# Reshaping a nanobody against ribonuclease HII, one mutant at a time

The target is bacterial ribonuclease HII.

Target sequence: MYSFEAMCHEKGFSCIAGVDEAGRGPLAGPVVSAAVILRPDYDLPGLNDSKKLSESRRKKLFDHIPSQCLAMGIGIVSENRIDEINILRASLESMVLAVNNLSTVPDFLLIDGKFTLDLPLAQQAIVGGDGKSASIAAASVLAKVTRDHIMERLDQEYPGYGLARHKGYPTKDHREAIARMGVLPVHRLSFRGVREFVR

Starting nanobody, the first baseline, numbered sequentially from its first residue: QVQLQESGGGLVQAGGSLRLSCAASGSISSKQNVGWYRQAPGKQRELVAAISHEGTTAYANSVKGRFTISRDNAANTVYLQMNSLKPEDTAVYYCNVRFKVGNIIEDAYWGQGTQVTVSS

Structures and outcomes alike were computed, not measured: each effect was judged by comparing how a structure prediction model rated the interfaces.

## The far end of CDR3, and CDR2

The first mutant carried one substitution, A to E at position 108, near the end of the binder's CDR3. It probably bound the target much worse than the baseline did. In the baseline, A108 packed against the target's F13; with E108 the model no longer settled on a reliable pose. A small nonpolar side chain had been replaced by a longer, charged one beside an aromatic ring, which is a likely reason for the loss.

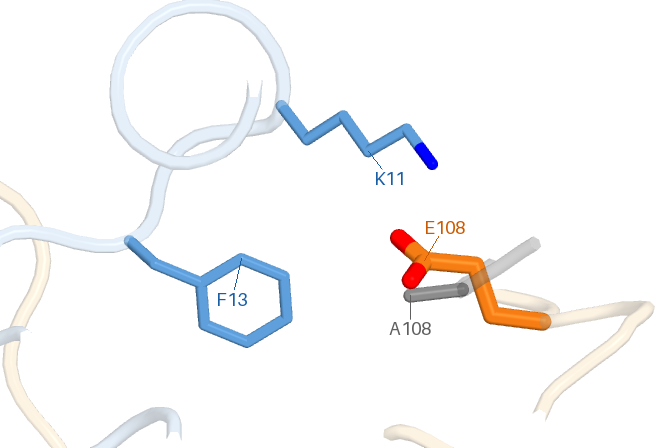
A to E at position 108, with the old side chain in gray, the new one in orange and the target's K11 and F13 in blue. The close-ups each come from a single predicted structure, whose polar contacts are dashed; some don't hold up in repeat predictions, and the text doesn't count them.

The next mutant, again built on the starting design, changed three CDR2 positions: A to L at 50, E to Y at 54 and Y to F at 59. All told, it was predicted to bind the target far more weakly. The binder's A50 had packed on the target's P120, E54 had sat close to the like-charged D118 of the target, and Y59 had only grazed the target's V105. None of the replacements could be placed with confidence. Added bulk at position 50 may have been a problem, but the three substitutions were never separated.

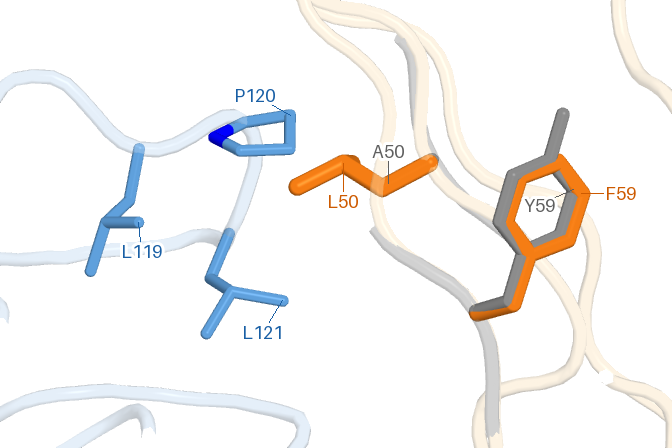
A to L at position 50 and Y to F at position 59, laid onto the earlier pose near the target's L119, P120 and L121.

## CDR1 and the tip of CDR3

This mutant paired N to S at position 33, in CDR1, with R to K at position 98, where CDR3 begins. With both in place, the target was predicted to be engaged better than by the baseline. N33 had hardly met the target's P120, whereas S33 packed against it. R98 had used its side chain to hydrogen-bond to the backbone of P120 and had packed on the target's A122; K98 packed on P120 and L121 instead. Further along CDR3, N103 now hydrogen-bonded to the target's A125 through both its backbone and its side chain, and I104 packed on the target's Q124. Some framework contacts were lost: Y37 with the target's F13 and D107, and Q44 with its S14. The gains at the CDR3 tip may have outweighed these, though which substitution mattered more is unknown. The double mutant became the new baseline.

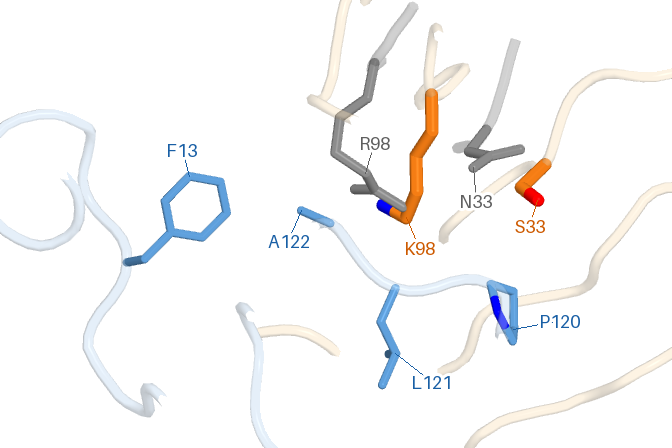
R to K at position 98 and N to S at position 33, with the target's F13, P120, L121 and A122.

Two neighbors at the CDR3 tip were changed next, I to S at position 104 and I to D at position 105. What followed for binding was a predicted impairment, plain but not extreme. S104 still packed on the target's Q124, as I104 had. I105 had packed on the target's T116 and Q123; D105 packed on A122 instead, kept the backbone pairing with Q123 and added a side-chain hydrogen bond to that residue's backbone. Meanwhile N103 lost its side-chain bond to the backbone of A125. Giving up two nonpolar side chains probably cost more than the new polar contact returned. The baseline stood.

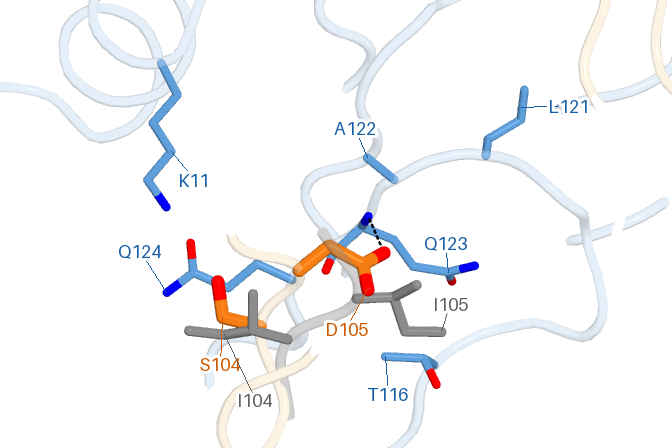
I to D at position 105 and I to S at position 104, with the target's K11, T116, L121, A122, Q123 and Q124.

A single substitution followed at the neighboring position, N to D at 103. For this mutant the model predicted a large loss in affinity. N103 had been held to the target's A125 by a backbone pairing, a side-chain hydrogen bond to the backbone and close packing. With D103, no dependable pose emerged. The two side chains are almost the same size, so the added negative charge is the likelier culprit.

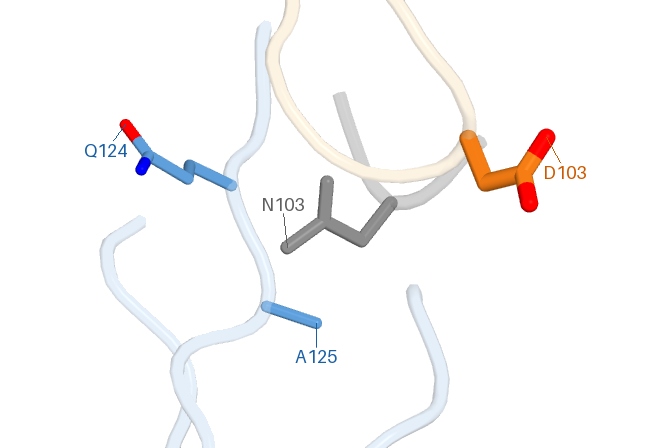
N to D at position 103, with the target's Q124 and A125.

## CDR2 and the CDR3 residues that work with it

Attention moved to CDR2, with T to G at position 56. The substitution was expected to weaken the complex with the target, and to a plain degree. T56 had lightly touched the target's D118, L119 and P120; G56 kept only a light touch on P120. Removing the side chain probably removed what little contact surface this position offered.

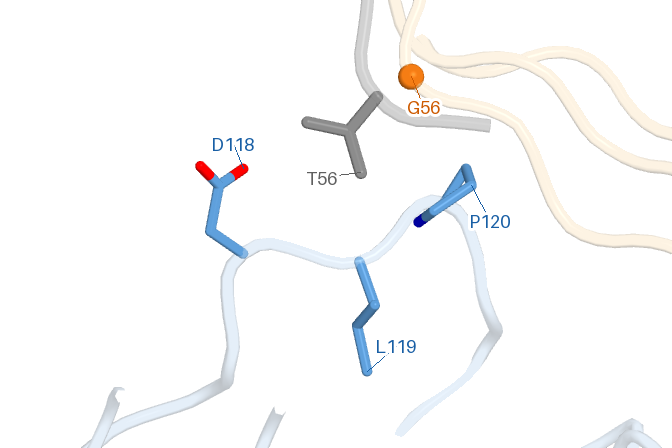
T to G at position 56, with the target's D118, L119 and P120.

Another mutant joined T to A at position 57 in CDR2 with K to V at position 100 in CDR3. It bound the target much worse than the baseline, probably. T57 had only brushed the target's P120, while K100 had hydrogen-bonded to T116 of the target. The model could not place the new side chains reliably. Valine's side chain cannot form a hydrogen bond, which may have contributed, but the pair was not taken apart.

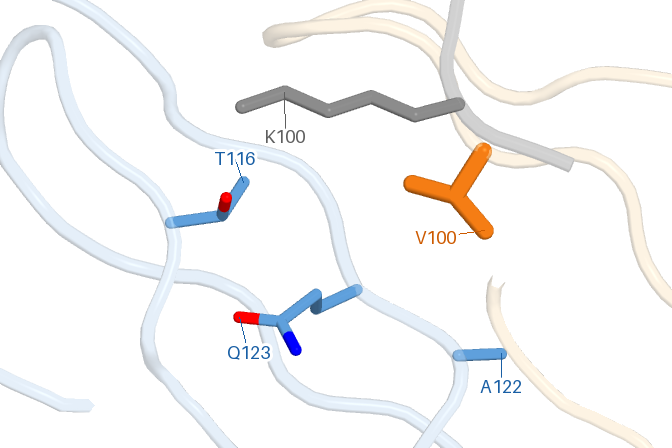
K to V at position 100, with the target's T116, A122 and Q123.

The following mutant combined Y to G at position 59 with N to S at position 103. All told, it was predicted to bind the target far more weakly. Y59 had made slight contact with the target's V105, and N103 had its full set of contacts with A125. Neither replacement found a trustworthy position. Since D103 alone had also fared badly, position 103 is a reasonable suspect, though this mutant does not prove it.

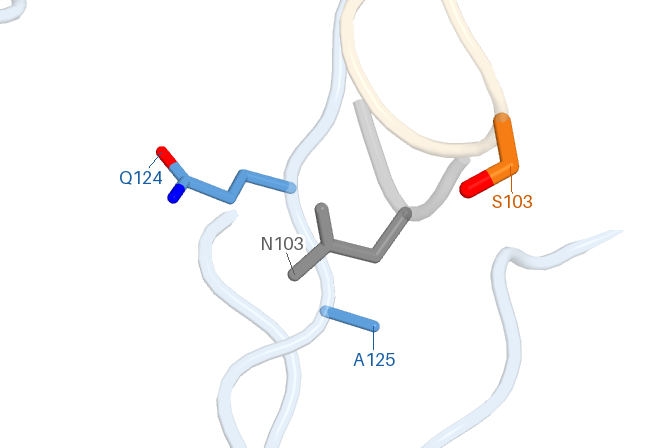
N to S at position 103, laid onto the earlier pose beside the target's Q124 and A125.

## Position 33 and its partners in the other loops

Back in CDR1, the small S33 was replaced by the largest side chain available, S to W. With W33 in place, the target was predicted to be engaged far worse than by the baseline. Yet W33 still packed on the target's P120, as S33 had, and its side chain gained a hydrogen bond to the backbone of L119. The listed contacts do not explain the loss.

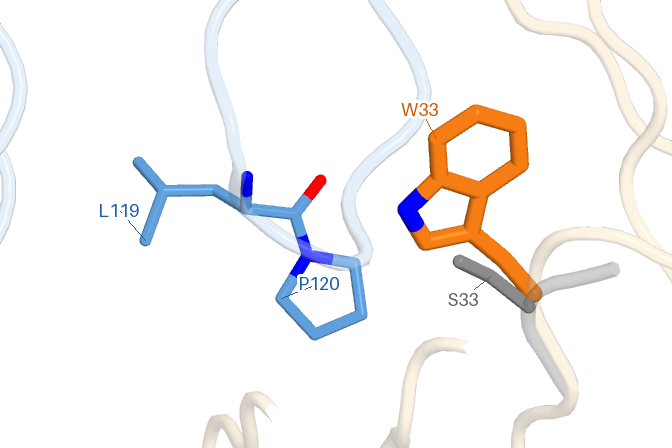
S to W at position 33, with the target's L119 and P120.

A triple mutant came next: S to G at position 52 and T to D at position 56, both in CDR2, and D to L at position 107 in CDR3. The predicted consequence for binding was severe impairment. All three original residues had touched the target only lightly: S52 at D118 and P120, T56 at D118, L119 and P120, and the binder's own D107 at F13. No convincing pose was found for the replacements. D56 would have placed a negative charge near the target's D118, a plausible penalty, but blame cannot be divided among the three.

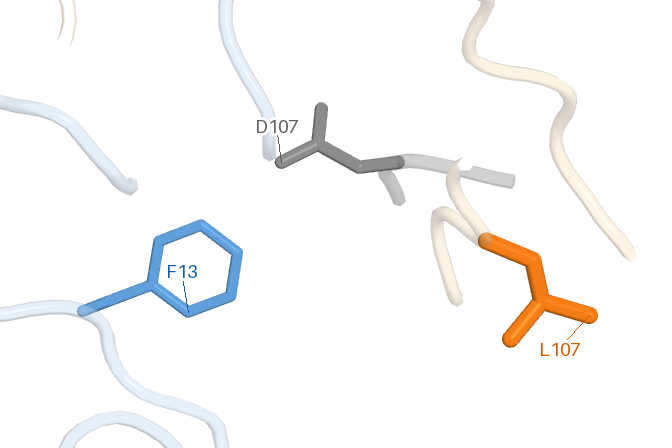
D to L at position 107 of the binder, laid onto the earlier pose beside the target's F13.

Next, S to N at position 33 was combined with N to D at position 103. The model predicted a large loss in affinity. N33 packed on the target's P120 and gained a side-chain hydrogen bond to the backbone of L119. D103 kept its backbone pairing and packing with the target's A125 but lost the side-chain bond to that residue's backbone, and K100 lost its bond to the target's T116. Those lost hydrogen bonds may account for part of the result; the share due to N33 is unclear.

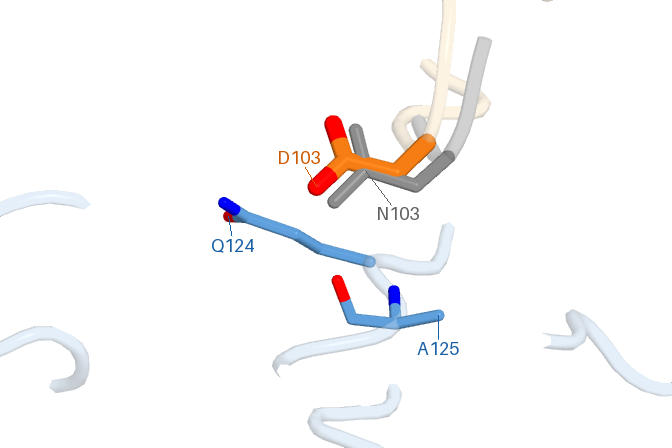
N to D at position 103, here combined with S to N at position 33, with the target's Q124 and A125.

Another pair linked CDR2 to CDR3, S to Y at position 52 and K to T at position 100. These substitutions were expected to weaken the complex with the target severely. S52 had lightly touched the target's D118 and P120, and K100 had hydrogen-bonded to its T116. The model gave no clear placement for Y52 or T100. A bulky ring at 52 may have fitted poorly, but the change at 100 could equally have mattered.

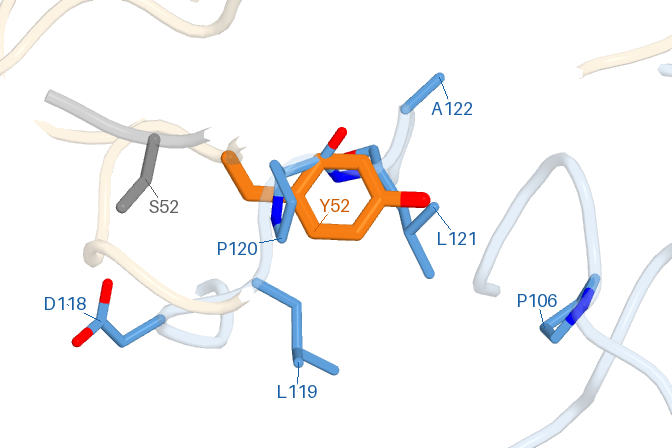
S to Y at position 52, laid onto the earlier pose near the target's P106, D118, L119, P120, L121 and A122.

Position 33 was then changed alone, S to D. The mutant probably bound the target much worse than the baseline. D33 still packed on the target's P120, so the contacts alone do not account for the drop. A negative charge set against a nonpolar proline is one possible cause.

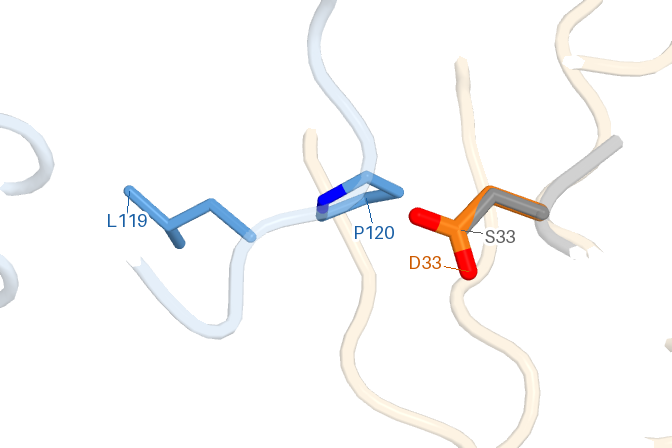
S to D at position 33, with the target's L119 and P120.

## The CDR3 tip and the edge of CDR2

One more single substitution tested the CDR3 tip, I to S at position 105. All told, this mutant was predicted to bind the target far more weakly. I105 had packed on the target's T116 and Q123 while its backbone paired with Q123. S105 had no reliable pose. Serine offers much less nonpolar surface than isoleucine, which probably explains at least some of the loss, and D105 had also been unfavorable in its pair.

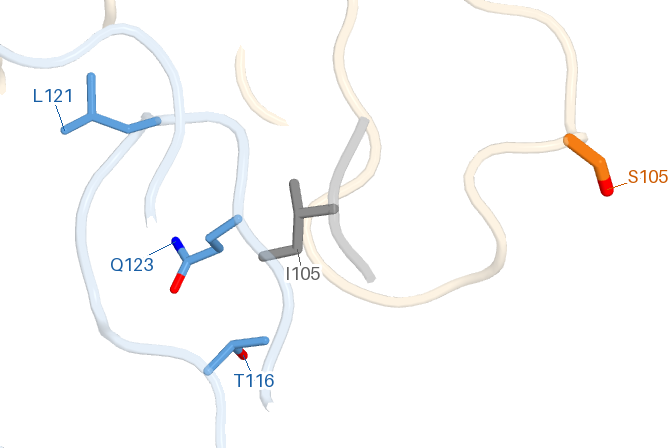
I to S at position 105, laid onto the earlier pose beside the target's T116, L121 and Q123.

In CDR2, position 56 was revisited with T to I. With I56 in place, the target was predicted to be engaged better than by the baseline. The contacts offer little explanation: I56 lightly touched the target's D118 and P120, and T56's touch on L119 was gone. A larger nonpolar side chain may simply suit this edge, which would agree with the weaker result for G56. This mutant became the new baseline.

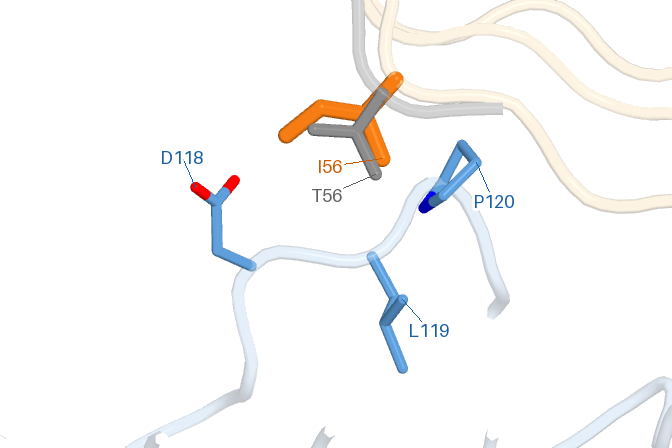
T to I at position 56, with the target's D118, L119 and P120.

## Across the loops

A triple mutant then spanned all three CDRs, with S to L at position 33, T to Y at position 57 and N to V at position 103. The predicted effect on binding was severe impairment. S33 had packed on the target's P120, T57 had barely reached the same residue, and N103 had bonded to A125 through backbone and side chain. None of the new side chains was placed with confidence. Valine cannot replace the side-chain hydrogen bond of N103, a probable part of the loss, but the other two changes may have added to it.

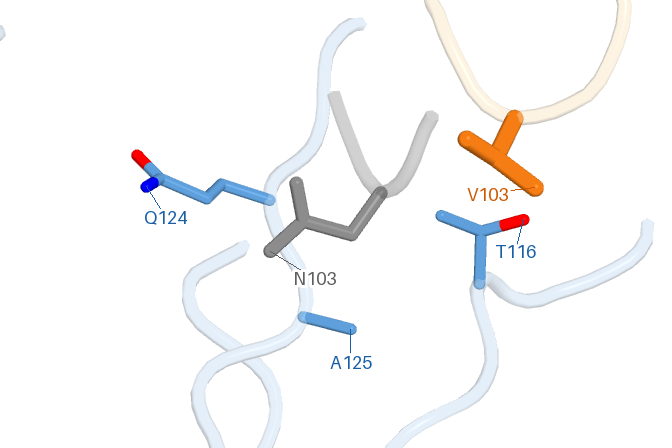
N to V at position 103, laid onto the earlier pose beside the target's T116, Q124 and A125.

Another triple mutant brought together E to T at position 54 in CDR2 with I to L at position 104 and D to N at position 107 in CDR3. The model predicted a gain in affinity, plain in size. Neither E54 nor T54 held a steady contact. L104 kept I104's packing on the target's Q124 and added F108, while N107 packed on the target's F13 just as the binder's D107 had. N103 also packed on A125 again. The extra nonpolar contact at F108 may have helped, but the three substitutions were not tested apart. This mutant became the baseline.

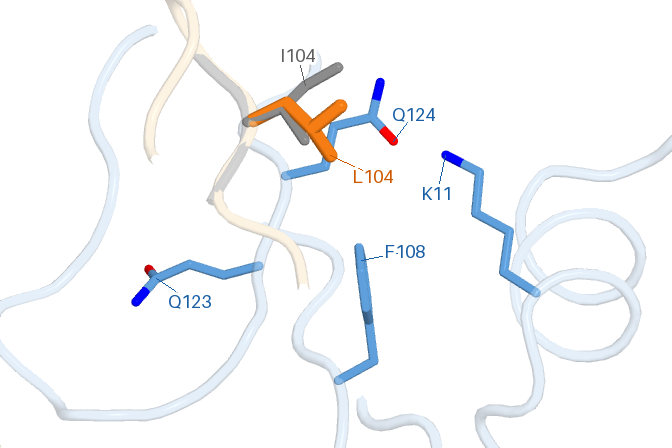
I to L at position 104, with the target's K11, F108, Q123 and Q124.

Finally, S to N at position 33 was paired with N to T at position 107. Together they were expected to weaken the complex with the target severely. N33 only skimmed the target's L119 and P120, where S33 had packed on P120, and T107 lost the steady contact with F13. Other contacts went too: L47 with the target's D107, K98 with P120 and L104 with F108. This broad loosening fits the outcome, though it cannot be pinned on either substitution.

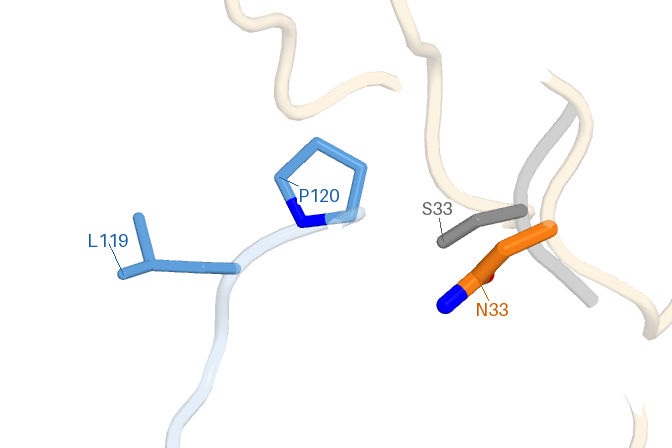
S to N at position 33, with the target's L119 and P120.

## The assembled interface

The best design overall was therefore the mutant with T54, L104 and N107, which also carried S33, I56 and K98 from earlier rounds. It was predicted to bind far better than the starting nanobody. In its modelled complex, E106 formed a salt bridge with the target's K11, a role the binder's D107 had played at the start.

Final design: QVQLQESGGGLVQAGGSLRLSCAASGSISSKQSVGWYRQAPGKQRELVAAISHTGITAYANSVKGRFTISRDNAANTVYLQMNSLKPEDTAVYYCNVKFKVGNLIENAYWGQGTQVTVSS

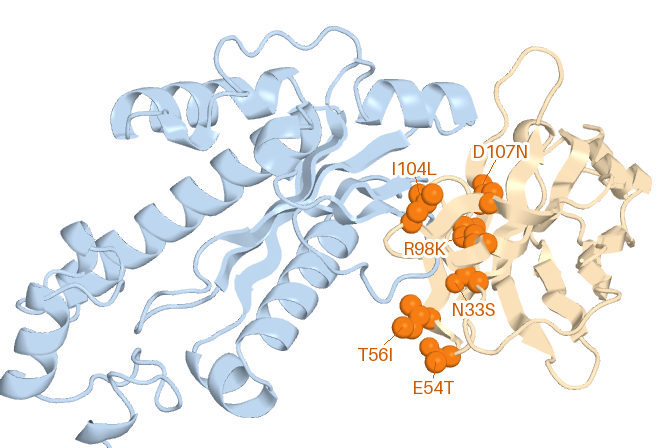
The whole final complex, with the target in pale blue, the binder in pale orange and the side chains that differ from the start as orange spheres.

## What ribonuclease HII wants from a binder

The predictions favor a CDR3 tip that pairs with the target's exposed strand residues. N103 is its anchor at A125: D alone was far worse, and D, S and V also failed in combinations. Beside it, position 105 favors a nonpolar side chain such as I, against T116 and Q123. Position 104 appears to suit L, which reaches F108 and Q124, though L was tested only alongside other changes.

Around the target's P120, the predictions favor a small S at position 33. W and D each did badly alone, and N and L did so in company. K98 packs nearby, but its benefit was seen only together with S33. At position 56, I was favored over T, and T over G.

Near F13, a small nonpolar A108 is worth keeping, since E there was strongly unfavorable. N107 came with an improvement and T107 with a loss, both in combinations. Changes at positions 50, 52, 57, 59 and 100 appeared only in losing combinations, so leaving those residues alone is the cautious choice, not a proven rule.

What the predictions advise against most clearly is a new negative charge at 33, 103 or 108, or the loss of nonpolar surface at 105. A hydrogen bond gained is no guarantee either: W33 gained one and still fared much worse.